Scientist: The target is a DUF1330 domain-containing protein from Pseudomonadota, possibly a single domain of it: MSAFLIANVEVTNPEQYKQYQEFSSIAMKTHNVKVLVRGGETVTLEGNAPLRTVVMEFDTLEQAQAFHDSEEYRRARQAREGAANMTMYVVQGL

The starting antibody Fv, numbered sequentially along each chain, is: VH: QITLKESGPTLVKPTQTLTLTCTFSGFSLDEELWVASWIRQPPGKALEWLASINFRDGKRNNPSLKSRLTVTKDTSKNQVVLTMTNMDPVDTATYYCARIDQDGPGYFAFDIWGQGTLVTVSS VL: DIQMTQSPSSLSTSVGDRVTITCRASQDINRWLAWYQQKPGKAPKLLIYAAKYLASGVASRFSGSGSGTDFTFTISSLQPEDVATYFCQQSNNFPRTFGQGTKLEIK

In silico complex, binder last:
């Protein structure tokens, strides 16, 4: 059973977003995050698909939330402020 | 600084096979989250996307050219290679290689292009 | 295939004028639309991504707008170095397709 952290992203300031990516890559490496989707090619079938999708896999919802709240990822979130419009959530897998 | 450079023959005869090489500098194809593409432009005409290959060897060809196209990579040489069979005079064009940064903001726009190489197909 | 249709095909105007170019997609492409500048004998240069965001190092006189099927590219005040062909490109689906271009000249 897995849980997933999903991010829907629209980058509004590309130079500042690179700073976020430097910190988020450190956080992902530190926590050994399994990344299933990272800006993969998207085809809109219905509605408005997000411009960029990231999907990370964790063993539990609690572990996904703990990653989001980790010190390393908090640094990434601070760097991201104002650089992207982002909807981020965790969801229980089957 | 990332640059792309196309190399290969500038003149081919009809029915011959064209092989073009794109060499990356300032960026290693051992990295992740890149897509390399081949795009051509006949003189005075619109650009046409031909084929792409990504960092995990995922490949896509323009269906209008069907099985004429093969794209491969050699990460040890930092190169991407296009092979196009059964060349015809209508295939005369400038051939570009270009990159997509899958982790960048471009949303599958081509952010870095080579200078291109003109390939003339004549009898 | 998604067809991209640009209007006008050519445009001649004066330095300092506002330039507007349109691009229409044959189906909904959301905001998966880029604009490029291509000068004679040169590779295209990315100007606008996601319909409206400037690529790094691109002058602020360039802008884009739109979503769905109808898109607009604007140069707020034409400069001599802006003489080029401009074209749009969709990345909503495969094959990636380009508009036929708009040739911009100074009269």
């Amino acid at each position: 059973m897995s849980a997933f952290l999903i991010a829907n992203v629209e980058v509004t300031n590309p130079e500042q977003y690179k700073q976020y990516q430097e910190f988020s890559s450190i956080a992902m490496k530190t926590h050994n995050v399994k990344v299933l989707v990272r800006g993969g090619e998207t085809v809109t079938l219905e509605g408005n698909a997000p411009l960029r999708t990231v999907v990370m896999e964790f063993d539990t919802l609690e572990q996904a939330q703990a990653f989001h709240d980790s010190e390393e990822y908090r640094r990434a979130r601070q760097a991201r402020e104002g650089a992207a419009n982002m909807t981020m959530y965790v969801v229980q897998g089957l | 600084q990332i640059t792309l450079k196309e190399s290969g023959p500038t003149l081919v005869k009809p029915t011959q096979t064209l092989t073009l090489t794109c060499t990356f500098s300032g960026f290693s194809l051992d990295e992740e989250l890149w897509v390399a593409s081949w795009i051509r432009q006949p003189p005075g005409k619109a650009l046409e996307w031909l084929a792409s290959i990504n960092f995990r060897d995922g490949k896509r060809n323009n269906p209008s050219l069907k099985s004429r196209l093969t794209v491969t990579k050699d990460t040890s040489k930092n190169q991407v290679v296009l092979t196009m069979t059964n060349m015809d005079p209508v295939d005369t064009a400038t051939y570009y290689c270009a990159r997509i940064d899958q982790d960048g903001p471009g949303y599958f726009a081509f952010d870095i292009w080579g200078q291109g190489t003109l390939v003339t197909v004549s009898s | 295939d998604i067809q991209m249709t640009q209007s006008p095909s050519s445009l001649s105007t004066s330095v300092g004028d506002r330039v507007t170019i349109t691009c229409r997609a044959s189906q909904d492409i959301n905001r998966w639309l880029a604009w490029y500048q291509q000068k004679p004998g040169k590779a295209p240069k990315l100007l606008i991504y996601a319909a409206k965001y400037l690529a790094s190092g691109v002058a602020s006189r360039f802008s884009g707008s739109g979503s769905g099927t109808d898109f607009t590219f604007t140069i707020s005040s034409l400069q001599p170095e802006d003489v080029a062909t401009y074209f749009c490109q969709q990345s909503n689906n495969f094959p990636r397709t380009f508009g036929q271009g708009t040739k911009l000249e100074i009269k």

All structures and changes in binding discussed here are computed predictions, with no measurement to confirm them.

What happens with glutamate in place of heavy-chain Gln102 and aspartate in place of heavy-chain Tyr107?

Colleague: The pair is predicted to destabilize the complex greatly. The original glutamine hydrogen-bonds to the target's Arg38 backbone, while the tyrosine bonds to its Val11 backbone and rests against Leu51 and Arg52. The variant cannot be placed reliably, so its contacts are unknown.

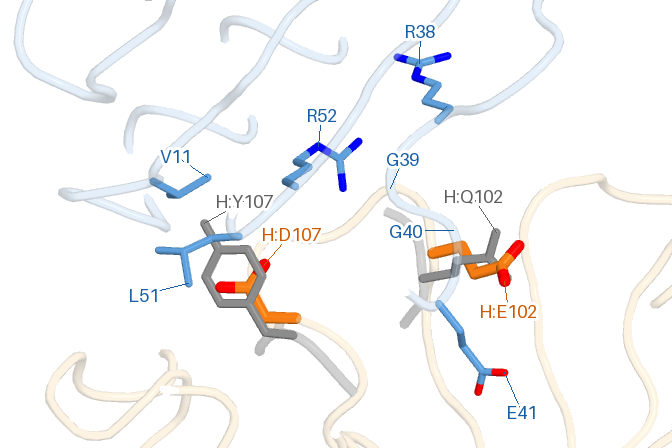
Heavy-chain Glu102 and Asp107 near target Val11, Arg38, Leu51 and Arg52, with old side chains gray, new ones orange and target residues blue. These views use one predicted model apiece and draw its polar contacts as dashes; some don't hold up in repeat predictions, and the text doesn't count them.

Scientist: And serine in place of heavy-chain Arg60, with asparagine in place of heavy-chain Gln102?

Colleague: Predicted binding is reduced. Serine gives up the salt bridge to target Glu41, and the shorter asparagine no longer reaches target Gly40 or the Arg38 backbone. Either substitution could be responsible.

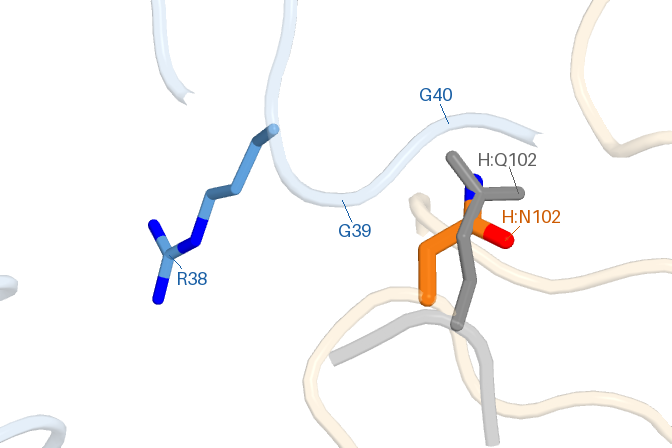
Asparagine in place of heavy-chain Gln102, beside target Arg38, Gly39 and Gly40.

Scientist: What about tyrosine in place of heavy-chain Phe108?

Colleague: Predicted binding is essentially unchanged, so the start remains the running best. Both rings lie against target Gly40 and Glu41. Tyrosine adds hydrogen bonds to the backbone from Gly39 to Glu41, perhaps only repaying the cost of taking its hydroxyl out of water.

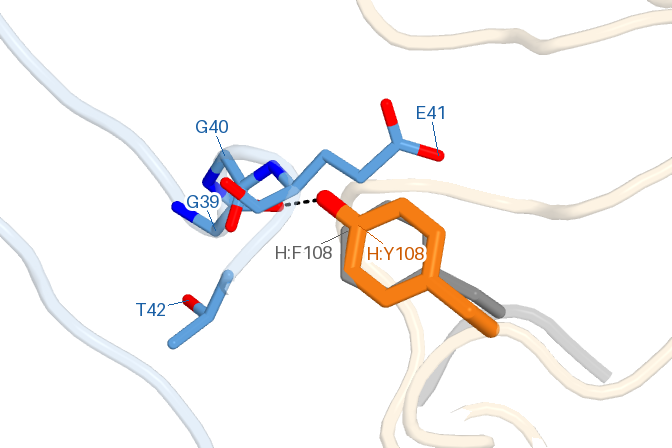
Tyrosine in place of heavy-chain Phe108, beside target Gly39 through Thr42.

Scientist: Aspartate in place of heavy-chain Gln102, with tryptophan in place of light-chain Asn93?

Colleague: That is a large predicted loss. Tryptophan settles against target Val43 and Leu45, where asparagine only grazes Val43. Aspartate keeps a backbone bond to target Arg52 but loses glutamine's contacts with Arg38 through Gly40, a plausible though unisolated cause.

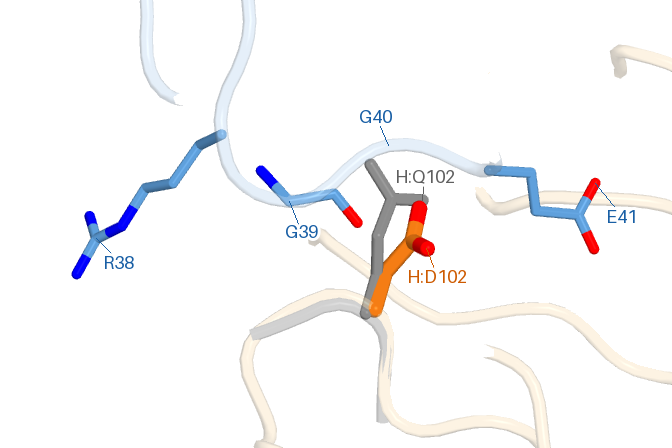
Aspartate in place of heavy-chain Gln102, near target Arg38 through Glu41.

Scientist: How does asparagine in place of heavy-chain Arg60 fare with valine in place of light-chain Ala50?

Colleague: It comes out about level in the prediction and is not kept. The salt bridge to target Glu41 disappears, while valine meets target Leu51, which alanine hardly reaches. The added hydrophobic contact may offset the lost charge pair.

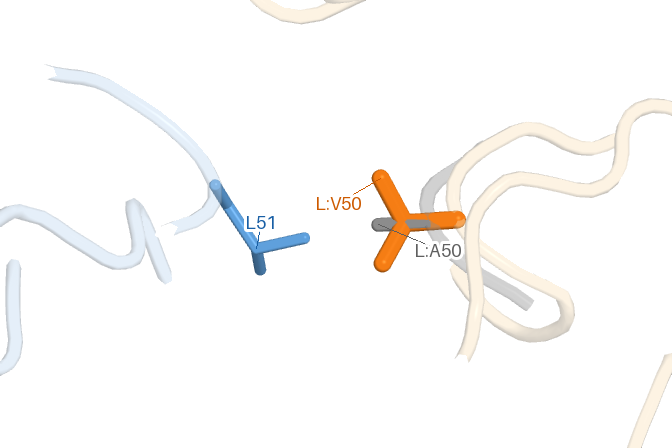
Valine in place of light-chain Ala50, beside target Leu51.

Scientist: What does histidine in place of heavy-chain Asp103 do?

Colleague: The modelled interface deteriorates. Aspartate forms salt bridges with target Arg38 and Arg52, and its side chain hydrogen-bonds to Gln21. Histidine bonds only through its backbone, suggesting that these arginines need a negative partner.

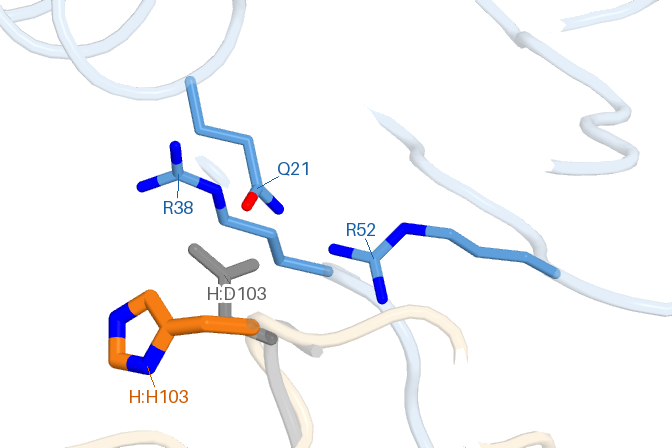
Histidine in place of heavy-chain Asp103, with target Gln21, Arg38 and Arg52.

Scientist: Aspartate in place of both heavy-chain Tyr107 and light-chain Asn92?

Colleague: This variant falls far behind in the prediction. Asn92 only skims target Thr42 through Thr44, whereas Tyr107 covers target Leu51 and Arg52. A small charged group probably replaces that ring poorly, but no dependable arrangement of the complex emerges to show it.

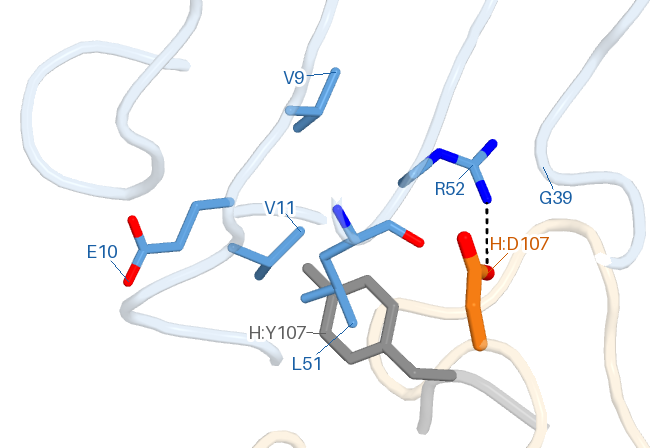
Aspartate in place of heavy-chain Tyr107, near target Val11, Leu51 and Arg52.

Scientist: And lysine in place of heavy-chain Asp103?

Colleague: It is predicted to destabilize the complex. The backbone bond to target Gln21 survives, but the salt bridges go, and a positive charge now sits near target Arg38 and Arg52. As with histidine, the missing carboxylate is the likely cause.

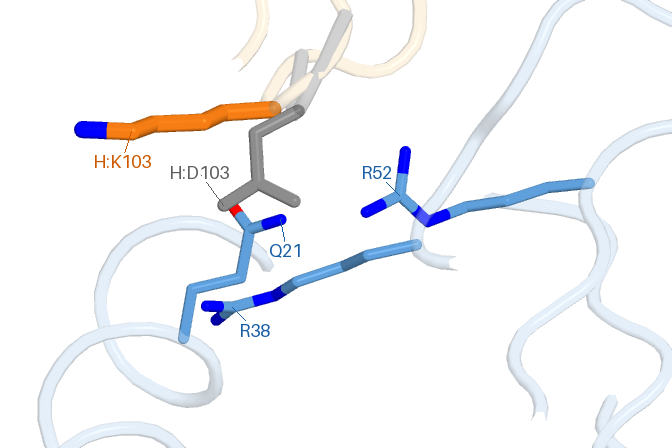
Lysine in place of heavy-chain Asp103, with target Gln21, Arg38 and Arg52.

Scientist: What about asparagine in place of heavy-chain Phe108?

Colleague: Predicted binding is improved, and this becomes the running best. Asparagine still touches target Glu41 but leaves Gly40, and heavy-chain Pro105 loses contact with target Val11. The contacts do not explain the gain, though a small polar group may suit this backbone-rich loop better than a ring.

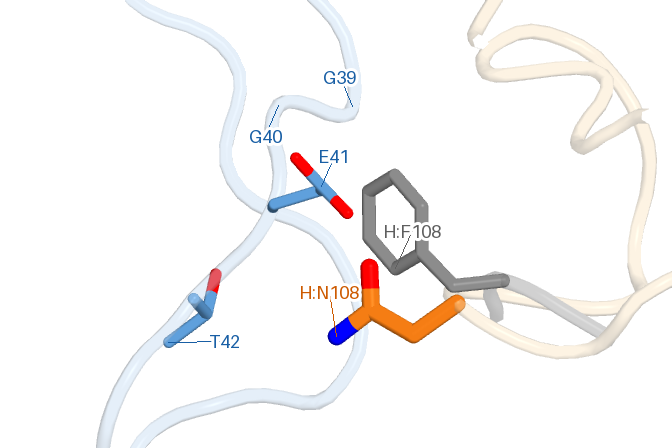
Asparagine in place of heavy-chain Phe108, beside target Gly39 through Thr42.

Scientist: From there, isoleucine in place of heavy-chain Tyr107 and valine in place of heavy-chain Asn108?

Colleague: The modelled interface deteriorates sharply. Isoleucine still lies against target Leu51 and Arg52 but cannot supply tyrosine's hydrogen bond to the Val11 backbone. Valine loses the contact with target Glu41. Both remove polar groups, and their effects cannot be separated.

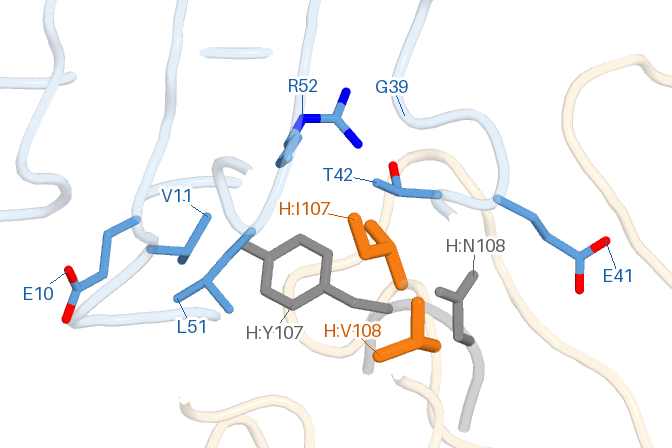
Heavy-chain Ile107 and Val108, near target Val11, Glu41, Leu51 and Arg52.

Scientist: Leucine in place of heavy-chain Asp103, with tyrosine in place of heavy-chain Asn108?

Colleague: Predicted binding is greatly reduced. Leucine resembles aspartate in shape and still touches target Arg38, but forms no salt bridges. Tyrosine adds bonds to the target's Gly39 and Glu41 backbone, yet the pair loses, again consistent with a need for charge at heavy-chain position 103.

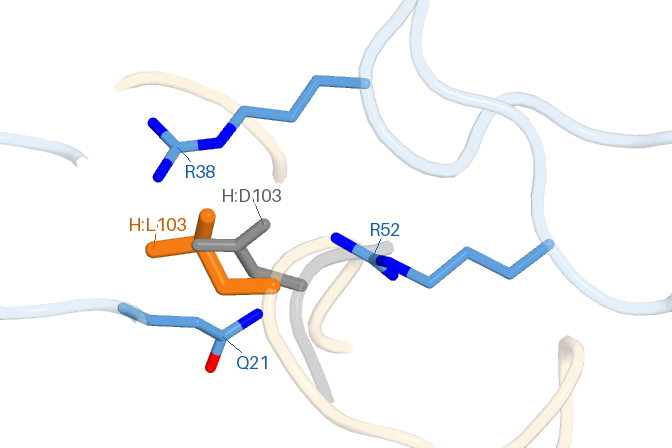
Leucine in place of heavy-chain Asp103, with target Gln21, Arg38 and Arg52.

Scientist: How about arginine in place of light-chain Lys52 and glutamine in place of light-chain Asn93?

Colleague: They come out behind in the prediction. Arginine turns a faint contact with target Glu10 into a salt bridge, and glutamine brushes target Thr44 instead of Val43. Meanwhile heavy-chain Arg60 loses its bridge to target Glu41, which may contribute.

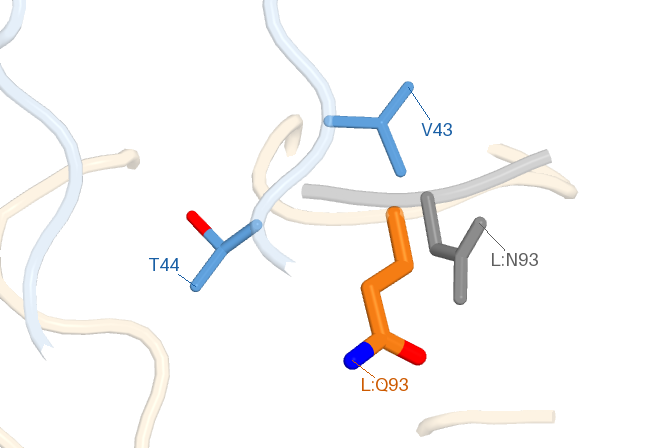
Glutamine in place of light-chain Asn93, near target Val43 and Thr44.

Scientist: Proline in place of light-chain Phe94?

Colleague: That gives a predicted loss. Phenylalanine spans target Glu41 and Val43, while the compact proline scarcely reaches Val43. Heavy-chain Tyr107 also loses its bond to the target's Val11 backbone, so the cost may extend beyond local packing.

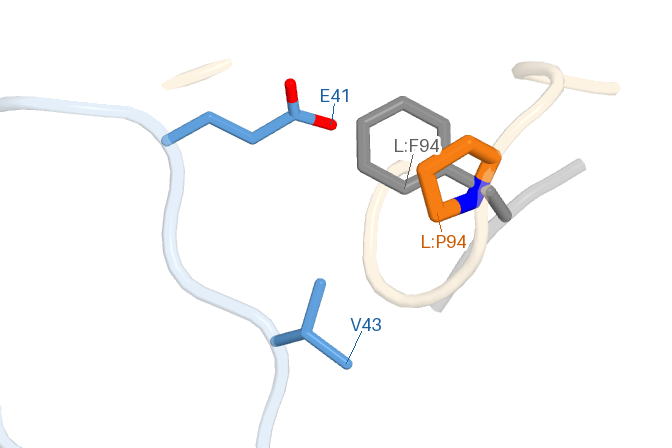
Proline in place of light-chain Phe94, near target Glu41 and Val43.

Scientist: What does arginine in place of light-chain Tyr53 do?

Colleague: It reduces predicted binding. Both side chains rest against target Glu10, with a salt bridge replacing tyrosine's hydrogen bond. The contacts offer no clear reason, although light-chain Arg31 already pairs with that glutamate and another positive charge may be surplus.

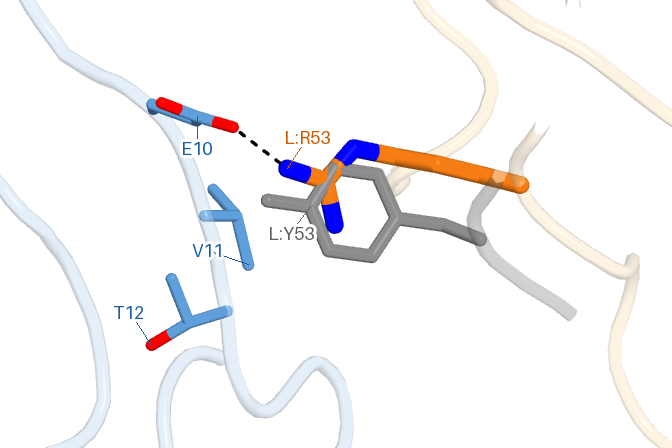
Arginine in place of light-chain Tyr53, beside target Glu10, Val11 and Thr12.

Scientist: Arginine in place of light-chain Trp32, with glutamine in place of light-chain Ala55?

Colleague: The pair is predicted to stabilize the complex, and both join the running best. Arginine keeps the contact with target Thr42 and trades tryptophan's packing against Leu51 for a hydrogen bond to the Pro50 backbone. Light-chain Asn92 also gains a bond to the target's Thr44 backbone. Neither Ala55 nor Gln55 touches the target consistently, but an indirect contribution remains possible.

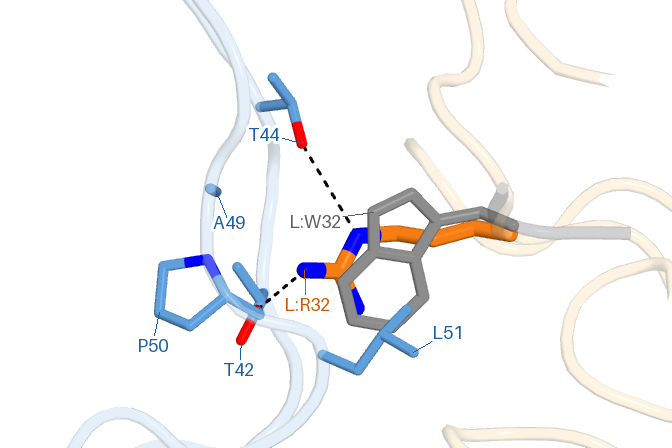
Arginine in place of light-chain Trp32, near target Thr42, Thr44, Pro50 and Leu51.

Scientist: And tyrosine in place of heavy-chain Asn108, with threonine in place of light-chain Asn92?

Colleague: The modelled interface deteriorates. Tyrosine again bonds to the target's Gly39 and Glu41 backbone, but threonine loses asparagine's hydrogen bonds to target Thr44. Light-chain packing against target Val43 and Leu51 also recedes. Either substitution may carry the cost.

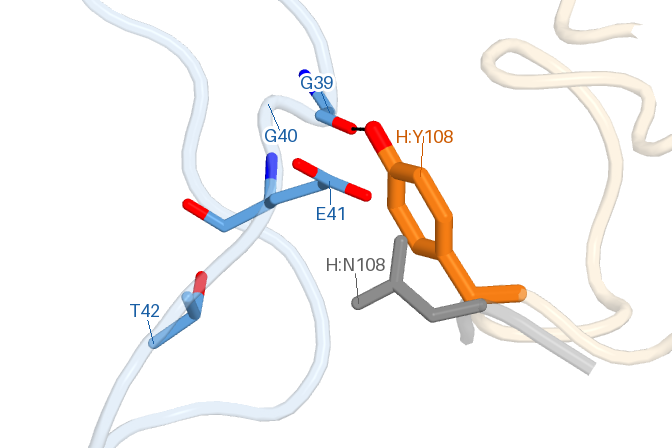
Tyrosine in place of heavy-chain Asn108, beside target Gly39 through Thr42.

Scientist: What about valine in place of heavy-chain Ala36 and leucine in place of light-chain Ser91?

Colleague: That is a predicted gain, and both are carried forward. Before and after, heavy-chain position 36 has no lasting target contact and light-chain position 91 only grazes target Thr42. Heavy-chain Asn108 gains a bond to the target's Gly39 backbone, while light-chain Arg96 loses its bridge to target Glu41. The larger hydrophobic side chains may adjust the antibody's internal packing, but direct contacts do not explain the result.

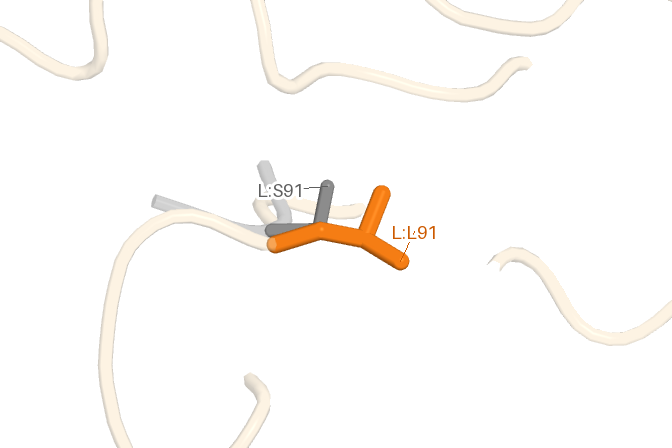
Leucine in place of light-chain Ser91, with no target residue close enough to show.

Scientist: Which design is best overall?

Colleague: That variant, which comes out far ahead of the start in the prediction, with a confidently modelled interface. It carries heavy-chain Val36 and Asn108 and light-chain Arg32, Gln55 and Leu91: VH: QITLKESGPTLVKPTQTLTLTCTFSGFSLDEELWVVSWIRQPPGKALEWLASINFRDGKRNNPSLKSRLTVTKDTSKNQVVLTMTNMDPVDTATYYCARIDQDGPGYNAFDIWGQGTLVTVSS VL: DIQMTQSPSSLSTSVGDRVTITCRASQDINRRLAWYQQKPGKAPKLLIYAAKYLQSGVASRFSGSGSGTDFTFTISSLQPEDVATYFCQQLNNFPRTFGQGTKLEIK

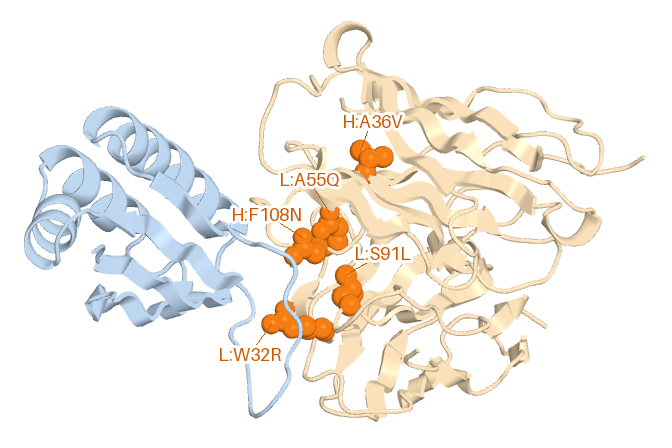
The whole final complex, with the target pale blue, the binder pale orange and side chains that differ from the start as orange spheres.

Scientist: So what does this target want from a binder?

Colleague: The predictions most clearly favor aspartate at heavy-chain position 103, facing target Arg38 and Arg52. They also favor a small amide at heavy-chain 108, beside the target's Gly39 to Glu41 loop. Heavy-chain Gln102 and Tyr107, whose ring packs while its hydroxyl bonds, appear worth keeping, though that evidence comes from paired substitutions.

Among light-chain positions, they favor aromatic Tyr53 against target Glu10 and Phe94 against target Glu41. Paired variants support hydrogen-bonding light-chain Arg32 and Asn92 near target Thr44, with Gln55 accompanying Arg32, and hydrophobic heavy-chain Val36 together with light-chain Leu91.

The predictions disfavor neutral or positive replacements for heavy-chain Asp103, and variants with acids at heavy-chain 102 or 107. An extra hydrogen bond or salt bridge does not by itself ensure better predicted binding.